# Changing a minibinder along the edge of a DUF3108 sheet

The binder covered an exposed edge of the target's β-sheet and the adjoining face, where hydrophobic side chains lay between a cluster of arginines and a short helix. The target was a DUF3108 domain-containing protein from an unclassified Psychrosphaera. The 80-residue minibinder paired its first strand with the edge and laid a helix across the face.

Target sequence: MQANTYDPLLVFEILRLNLSSKNFDTSYQVYDDAKIKDYLFVNEGTEVISTNVSEPECVKVTRVRKNSTRKTTFWFSEKYNFVPVKVLQKKDGDEVATMIIDSIELK

Starting binder: MSESASAKLTLEVDPRNGRRPRVTFTASASGDGVDFTIEEFDFELDDDEREDLSDIRRVIKSLSIYLREVARARRRRRRR

Here is the predicted structure of the unmutated complex.
Amino acid sequence: MQANTYDPLLVFEILRLNLSSKNFDTSYQVYDDAKIKDYLFVNEGTEVISTNVSEPECVKVTRVRKNSTRKTTFWFSEKYNFVPVKVLQKKDGDEVATMIIDSIELK
Amino acid sequence: MSESASAKLTLEVDPRNGRRPRVTFTASASGDGVDFTIEEFDFELDDDEREDLSDIRRVIKSLSIYLREVARARRRRRRR
Repeated sequence: MQANTYDPLLVFEILRLNLSSKNFDTSYQVYDDAKIKDYLFVNEGTEVISTNVSEPECVKVTRVRKNSTRKTTFWFSEKYNFVPVKVLQKKDGDEVATMIIDSIELK
Repeated sequence: MSESASAKLTLEVDPRNGRRPRVTFTASASGDGVDFTIEEFDFELDDDEREDLSDIRRVIKSLSIYLREVARARRRRRRR
């Protein structure tokens, strides 16, 4: 019986909102794939990255897994209320997927 | 008149044999809902590929929630 168990989508929203409030938790209990897992995050500090539309300052965060070589790195942009503008997925040290925001339009 | 927010993103997937193309998503939200448009994500993923993309898919959903929040906030300032 878990008091603070999250679903996977909620965890990323909480992480985003915490960063906007200058808070960071390293672990969350998550109900994922019919199991309770520990999602572990490392805050790697801030950096400016280049995108097609801007050079936002971002907080670089990496999700690490205990039993896997998969690592997911997120660049949470301060400019867009800490929405990730880049995500890099690695496996066995290889970059296997990259997501980049090309544009954000507000009308 | 409706208020909207949208984002375009590029997802590159490297399946180690070079067979999978770059995939472009467009995510948009309006006062009425959230829509996704996928230009080249029309193939089956095996379990390994699905796990590789799991966190990225969650980020895309988080982006759509953000876009809806922005669209709703702008709608509250509706014009004639």

All structures were predicted, and each effect came from comparing modelled interfaces rather than from measurement.

## 1. A5E and I56H

Binder Ala5, on the strand, grazed target Glu105 and Leu106, while Ile56, on the helix, rested against target Val87, Ala97 and Met99. The changes were predicted to make the binder far less sticky than the starting design. No reliable bound structure emerged. Polar histidine may have suited that greasy patch poorly, though A5E could also have contributed.

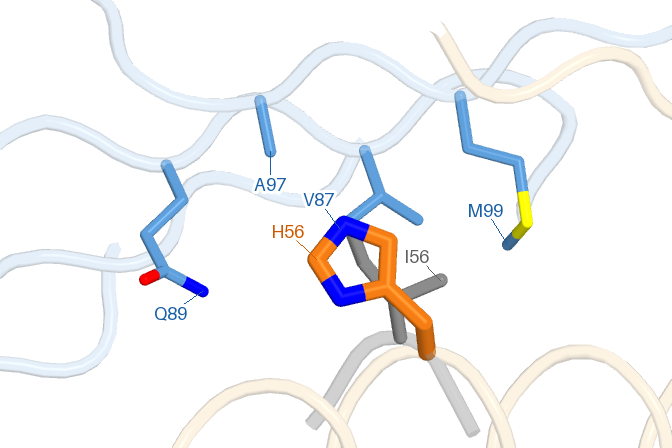
I56H beside target Val87, Ala97 and Met99, with the old side chain gray, the new one orange and target residues blue. Here and below, any dashes link polar atoms that lie close in one sampled model; the discussion ignores those that don't recur across predictions.

## 2. S6H

Binder Ser6 paired backbone to backbone with target Glu105. The change was computed to be affinity-reducing. Histidine kept the pairing, but farther along, binder Thr10 lost its hydrogen bond to target Asp102. The local contacts offered no explanation.

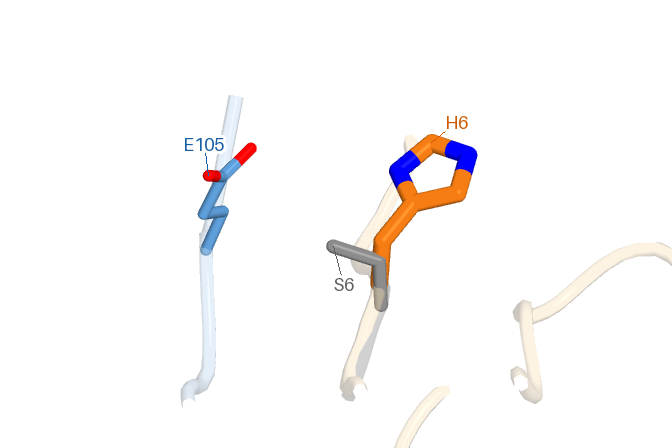
S6H beside target Glu105.

## 3. D14N and D52E

Binder Asp14 paired with the backbone of target Val96, and Asp52 touched that valine and formed a salt bridge with target Arg70. Together the changes left predicted affinity about the same. Asn14 kept the pairing. Glu52 bridged target Arg70 and Lys91, but binder Asp48 lost both bridges, suggesting that one acid had simply taken over from another.

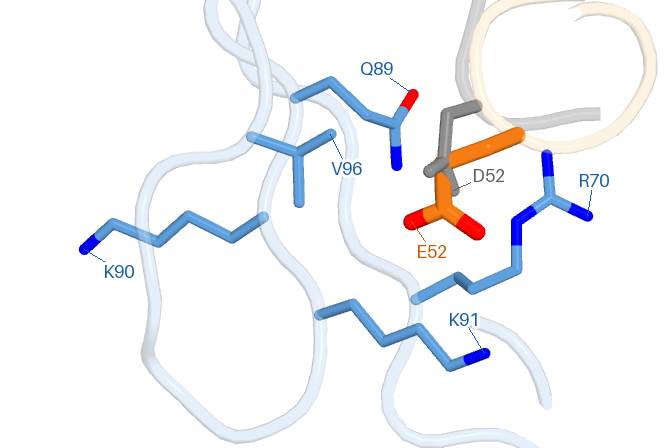
D52E near target Arg70, Lys91 and Val96.

## 4. K61F and L63A

On the binder's helix, Lys61 leaned on target Leu9, and Leu63 brushed target Val83 and Ile101. The pair was a major setback for predicted binding. The model could not place the binder with confidence. Phenylalanine may have crowded the target, or alanine may have removed packing that supported the helix.

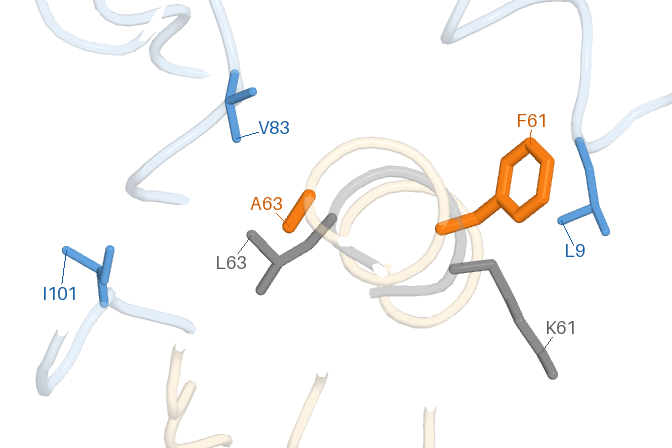
K61F and L63A with target Leu9, Val83 and Ile101.

## 5. E12D and D52V

Binder Glu12 paired with the backbone of target Thr98, and Asp52 bridged target Arg70. In computed affinity, this mutant came out behind the best design so far. Asp12 kept the pairing, while Val52 lay against target Gln89 and Ala97. Losing a negative charge beside the arginine plausibly contributed.

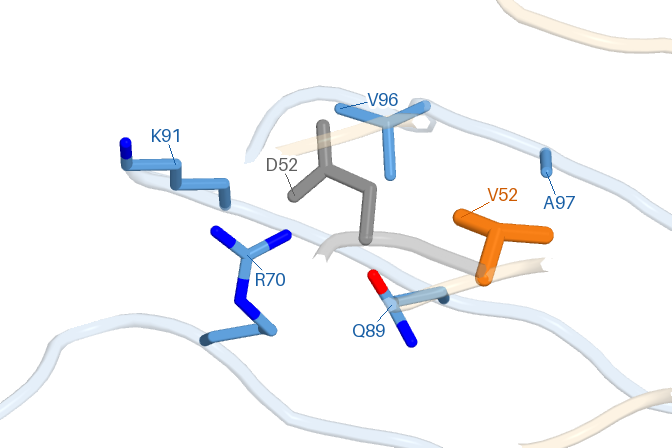
D52V near target Arg70, Gln89 and Ala97.

## 6. E12S

Here the binder's Glu12, paired with target Thr98, changed alone. The mutant was predicted to bind about as well as the best design so far. Serine made the same backbone bond, suggesting that the glutamate side chain added little.

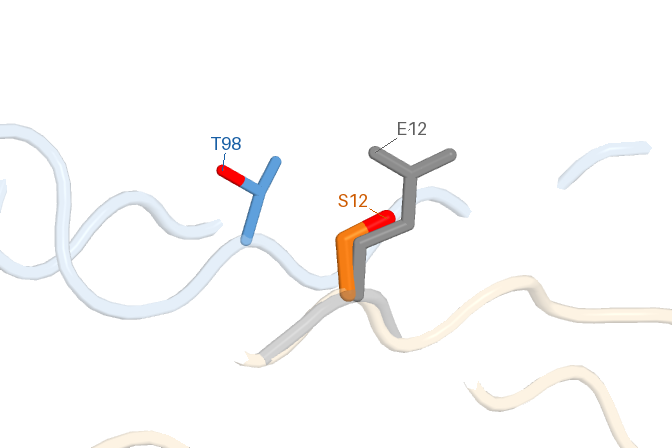
E12S beside target Thr98.

## 7. E12Q and D14S

Binder Glu12 and Asp14 held the backbones of target Thr98 and Val96. Replacing both left the modelled binder no more or less sticky. Both pairings survived, and Ser14 also touched the valine. Neither negative charge appeared necessary for these main-chain bonds.

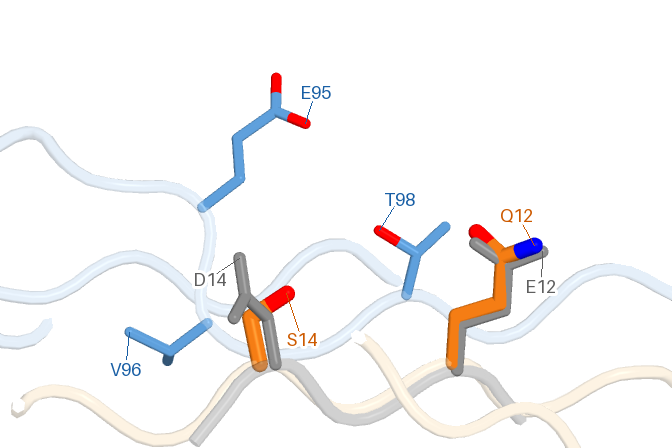
E12Q and D14S alongside target Val96 and Thr98.

## 8. L9A and T10I

Binder Leu9 lay on target Met99 and Ile101, while Thr10 paired with target Ile100 and hydrogen-bonded to Asp102. The combination was computed to be affinity-neutral. Ala9 kept leucine's partners, and Ile10 kept the pairing but met the aspartate through packing. Either both changes mattered little or their effects cancelled.

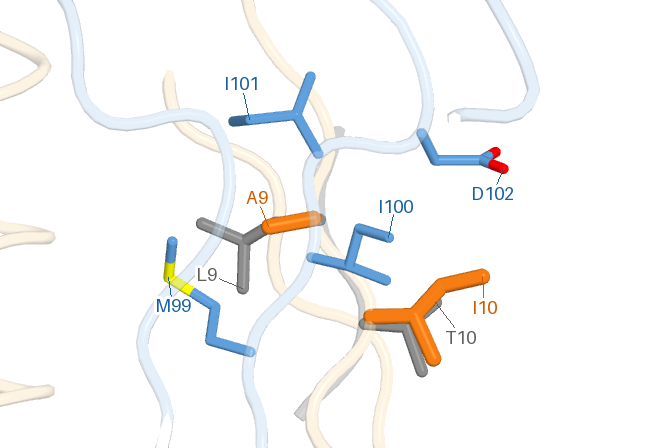
L9A and T10I with target Met99, Ile100, Ile101 and Asp102.

## 9. D52Y and Y66L

Binder Asp52 bridged target Arg70, and Tyr66 nestled against target Tyr80, Asn81 and Val83. These changes sharply lowered predicted affinity. No dependable complex was obtained. Losing the salt bridge, adding bulk at position 52 or removing the ring at 66 could each have been responsible.

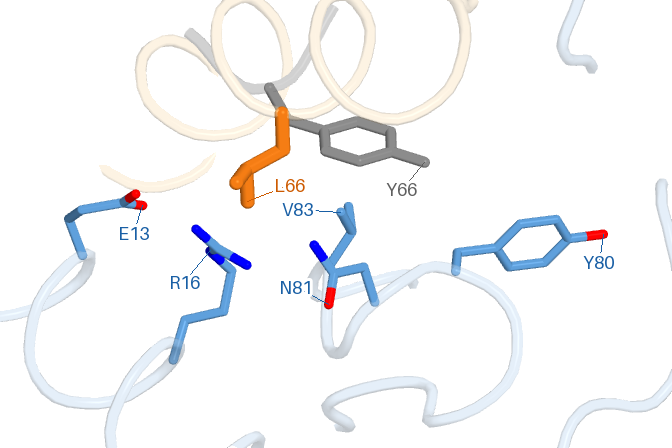
Y66L near target Tyr80, Asn81 and Val83.

## 10. L11V and D55E

Binder Leu11 touched target Met99. Binder Asp55 bridged target Arg63 and Arg65, hydrogen-bonded to Thr72 and lay against Phe12 and Phe74. The pair improved predicted binding and was carried forward.

Val11 still touched the methionine. Glu55 kept both bridges and the threonine bond and added a hydrogen bond to target Gln89, while binder Glu51 gained bridges to the same arginines. Glutamate's extra reach may have suited this polar cluster, although neither change was tested alone.

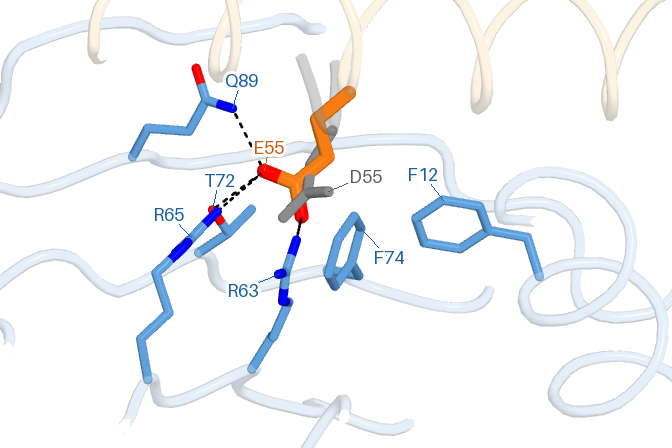
D55E among target Arg63, Arg65, Thr72, Phe74 and Gln89.

## 11. A5S and E51Q

Binder Ala5 skimmed target Glu105 and Leu106. Binder Glu51, though close to the like charge of target Asp32, bridged Arg63, Arg65 and Arg70. This mutant's predicted affinity fell behind that of the best design so far. Ser5 bonded to the backbone of target Lys107, but binder Ser4 lost its pairing there. Neutral Gln51 only grazed the arginines, so the missing charge was a likely cost.

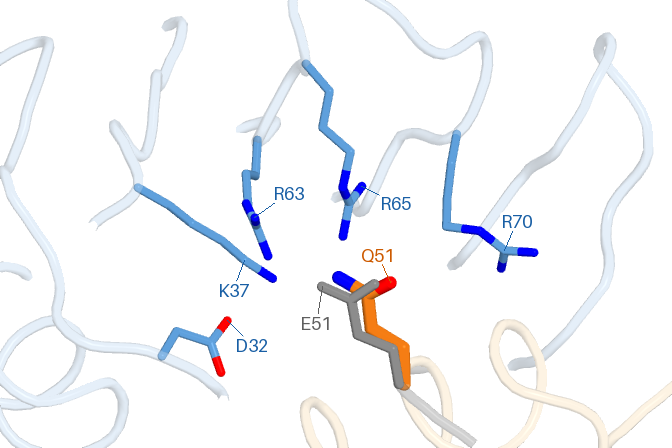
E51Q near target Asp32, Arg63, Arg65 and Arg70.

## 12. D52E and R58I

Binder Asp52 now engaged target Arg70 and Gln89, and Arg58 lay across target Pro8, Leu9 and Phe12. The mutant was predicted to be a weaker binder than the best design so far. Ile58 kept those partners, but Glu52 lacked the Arg70 bridge. Unlike in mutant 3, the longer acid seemed to fit the basic cluster poorly, though R58I may have shared the blame.

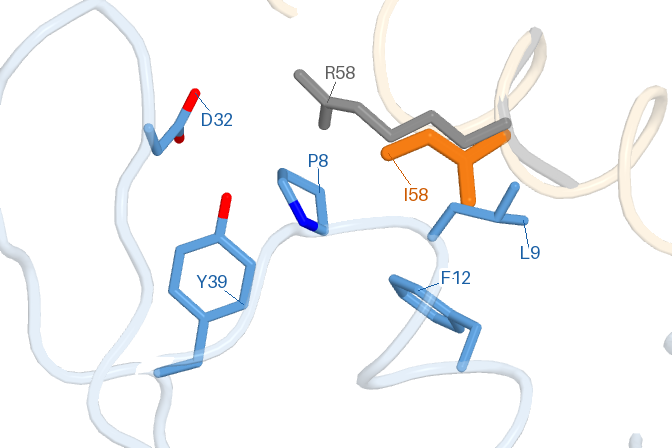
R58I against target Pro8, Leu9 and Phe12.

## 13. E12I and D52E

Binder Glu12 paired with target Thr98, and Asp52 contacted target Arg70 and Gln89. The changes made the modelled binder less sticky. Ile12 kept the pairing. Glu52 again missed Arg70, and binder Glu51 lost its bridges to target Arg63 and Arg65. The recurrence suggested that glutamate at 52 disturbed the charged network once Glu55 was present.

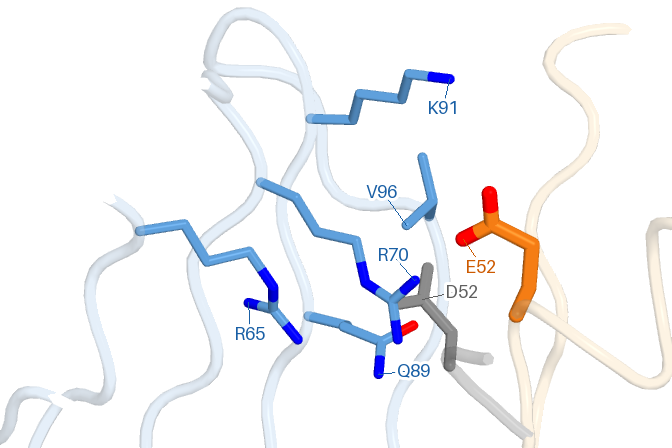
D52E near target Arg65, Arg70 and Gln89.

## 14. R58Y and S62H

Binder Arg58 covered target Pro8, Leu9 and Phe12, and Ser62 hydrogen-bonded to target Glu13. The prediction marked the pair as affinity-reducing. Tyr58 retained only the phenylalanine, and His62 touched the glutamate without a hydrogen bond. Two rigid rings may have fitted poorly against the target's short helix.

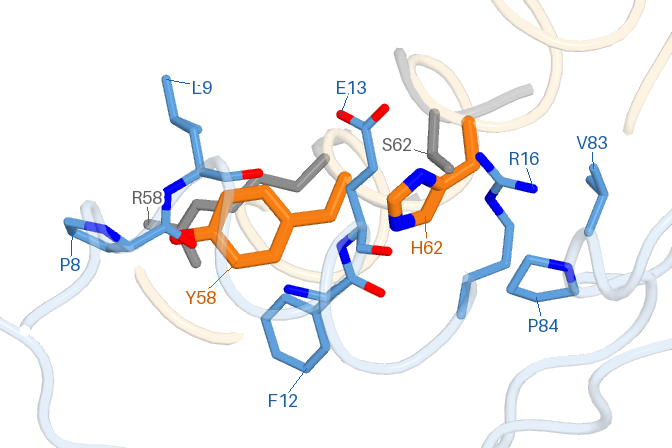
R58Y and S62H with target Pro8, Leu9, Phe12 and Glu13.

## 15. T10I

Binder Thr10 paired with target Ile100 and hydrogen-bonded to Asp102. The change raised predicted affinity and was carried forward. Ile10 kept the pairing and rested on the aspartate, and binder Ile60 reached target Met99. Isoleucine favors β-strands and offers more nonpolar surface, which may have outweighed the lost hydrogen bonding. L9A might have masked this benefit in mutant 8, although the background also differed.

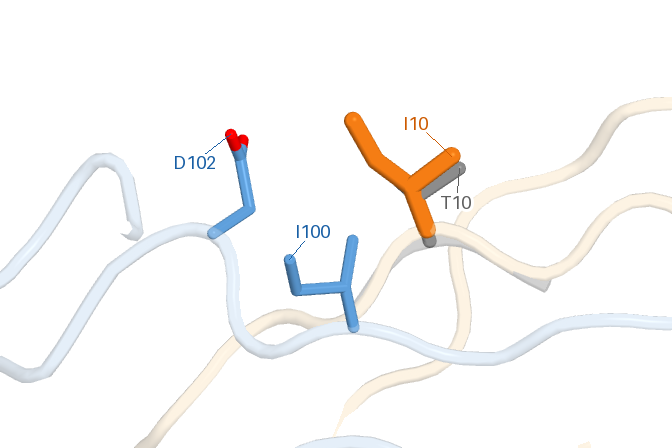
T10I beside target Ile100 and Asp102.

## 16. R16K and S62M

Binder Arg16, in a loop, only brushed target Val96, while Ser62 hydrogen-bonded to target Glu13. Introduced together, the changes improved computed binding, and both were kept.

Lys16 touched target Asp94 and bonded to the backbone of Glu95. Met62 gave up serine's hydrogen bond but settled among target Phe12, Glu13, Arg16 and Pro84. Its flexible, nonpolar chain probably filled space that serine and histidine had not, though the gain could have come from either change.

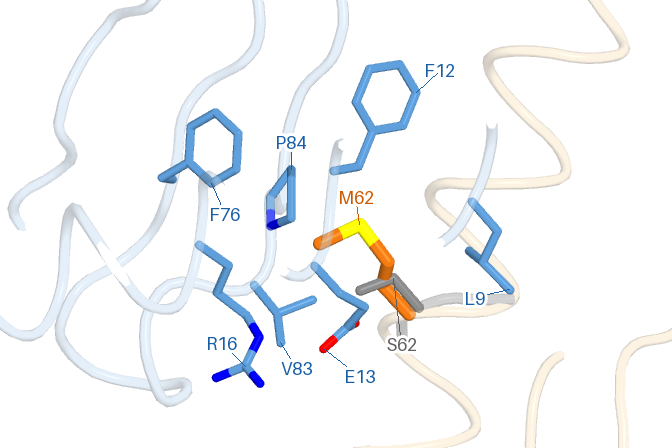
S62M among target Phe12, Glu13, Arg16 and Pro84.

## 17. K8S and Y66F

Binder Lys8 paired with the backbones of target Asp102 and Ser103, and Tyr66 sat against target Tyr80, Asn81 and Val83. The mutant was predicted to bind far more weakly than the best design so far. Both new residues kept those contacts, and Ser8 added a hydrogen bond to target Ser103, although binder Lys16 lost its hold on the target. Lysine's charge or tyrosine's hydroxyl may have mattered, but the contacts did not account for so large a drop.

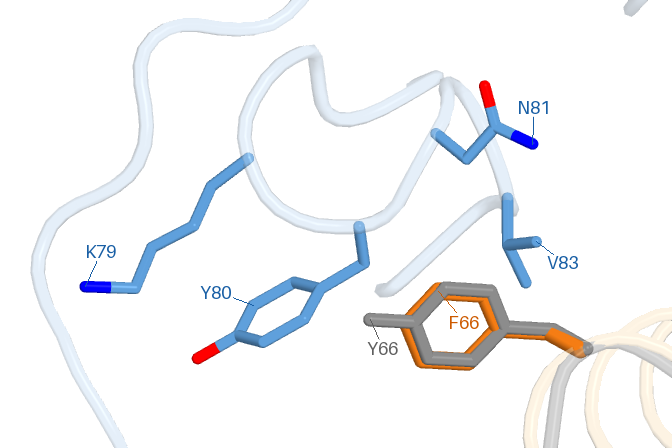
Y66F beside target Tyr80, Asn81 and Val83.

## The resulting design

Mutant 16 was the overall best, carrying T10I, L11V, R16K, D55E and S62M. Its interface was modelled with confidence, and its predicted binding was far better than that of the starting design.

Final binder: MSESASAKLIVEVDPKNGRRPRVTFTASASGDGVDFTIEEFDFELDDDEREDLSEIRRVIKMLSIYLREVARARRRRRRR

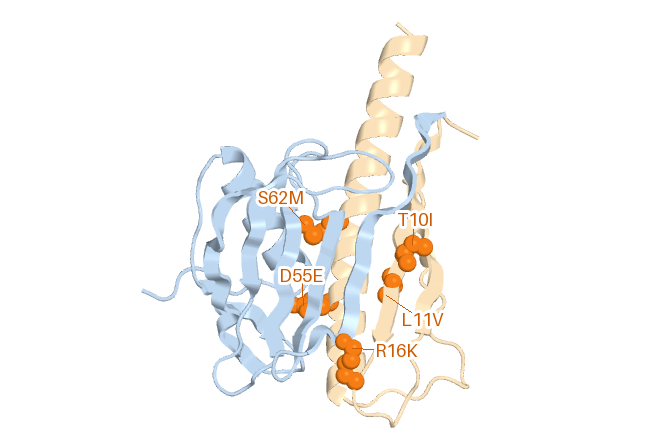
The final complex, with the target pale blue, the binder pale orange and side chains that differ from the start as orange spheres.

## What the predictions favored for this target

The predictions favored a binder strand, residues 4 to 14, paired with the target's edge from Val96 to Lys107. Isoleucine suited binder position 10, and nonpolar residues at 9 and 11 covered target Met99. Positions 12 and 14 tolerated small or neutral polar side chains, whereas histidine at 6 was disfavored.

On the binder's helix, the preferred arrangement set Asp48, Glu51, Asp52 and Glu55 against the target's basic cluster of Arg63, Arg65, Arg70 and Lys91. Nonpolar Ile56, Val59 and Met62 covered the hydrophobic face, flanked by Arg58 and Tyr66, while Lys16 anchored the loop.

The predictions argued against neutralizing binder positions 51 or 52, lengthening 52 alongside Glu55, or placing rings at 58 and 62. The largest computed losses accompanied I56H, K61F with L63A, and both replacements of Tyr66. All of these cautions came from paired changes, so they did not establish the cost of any single residue.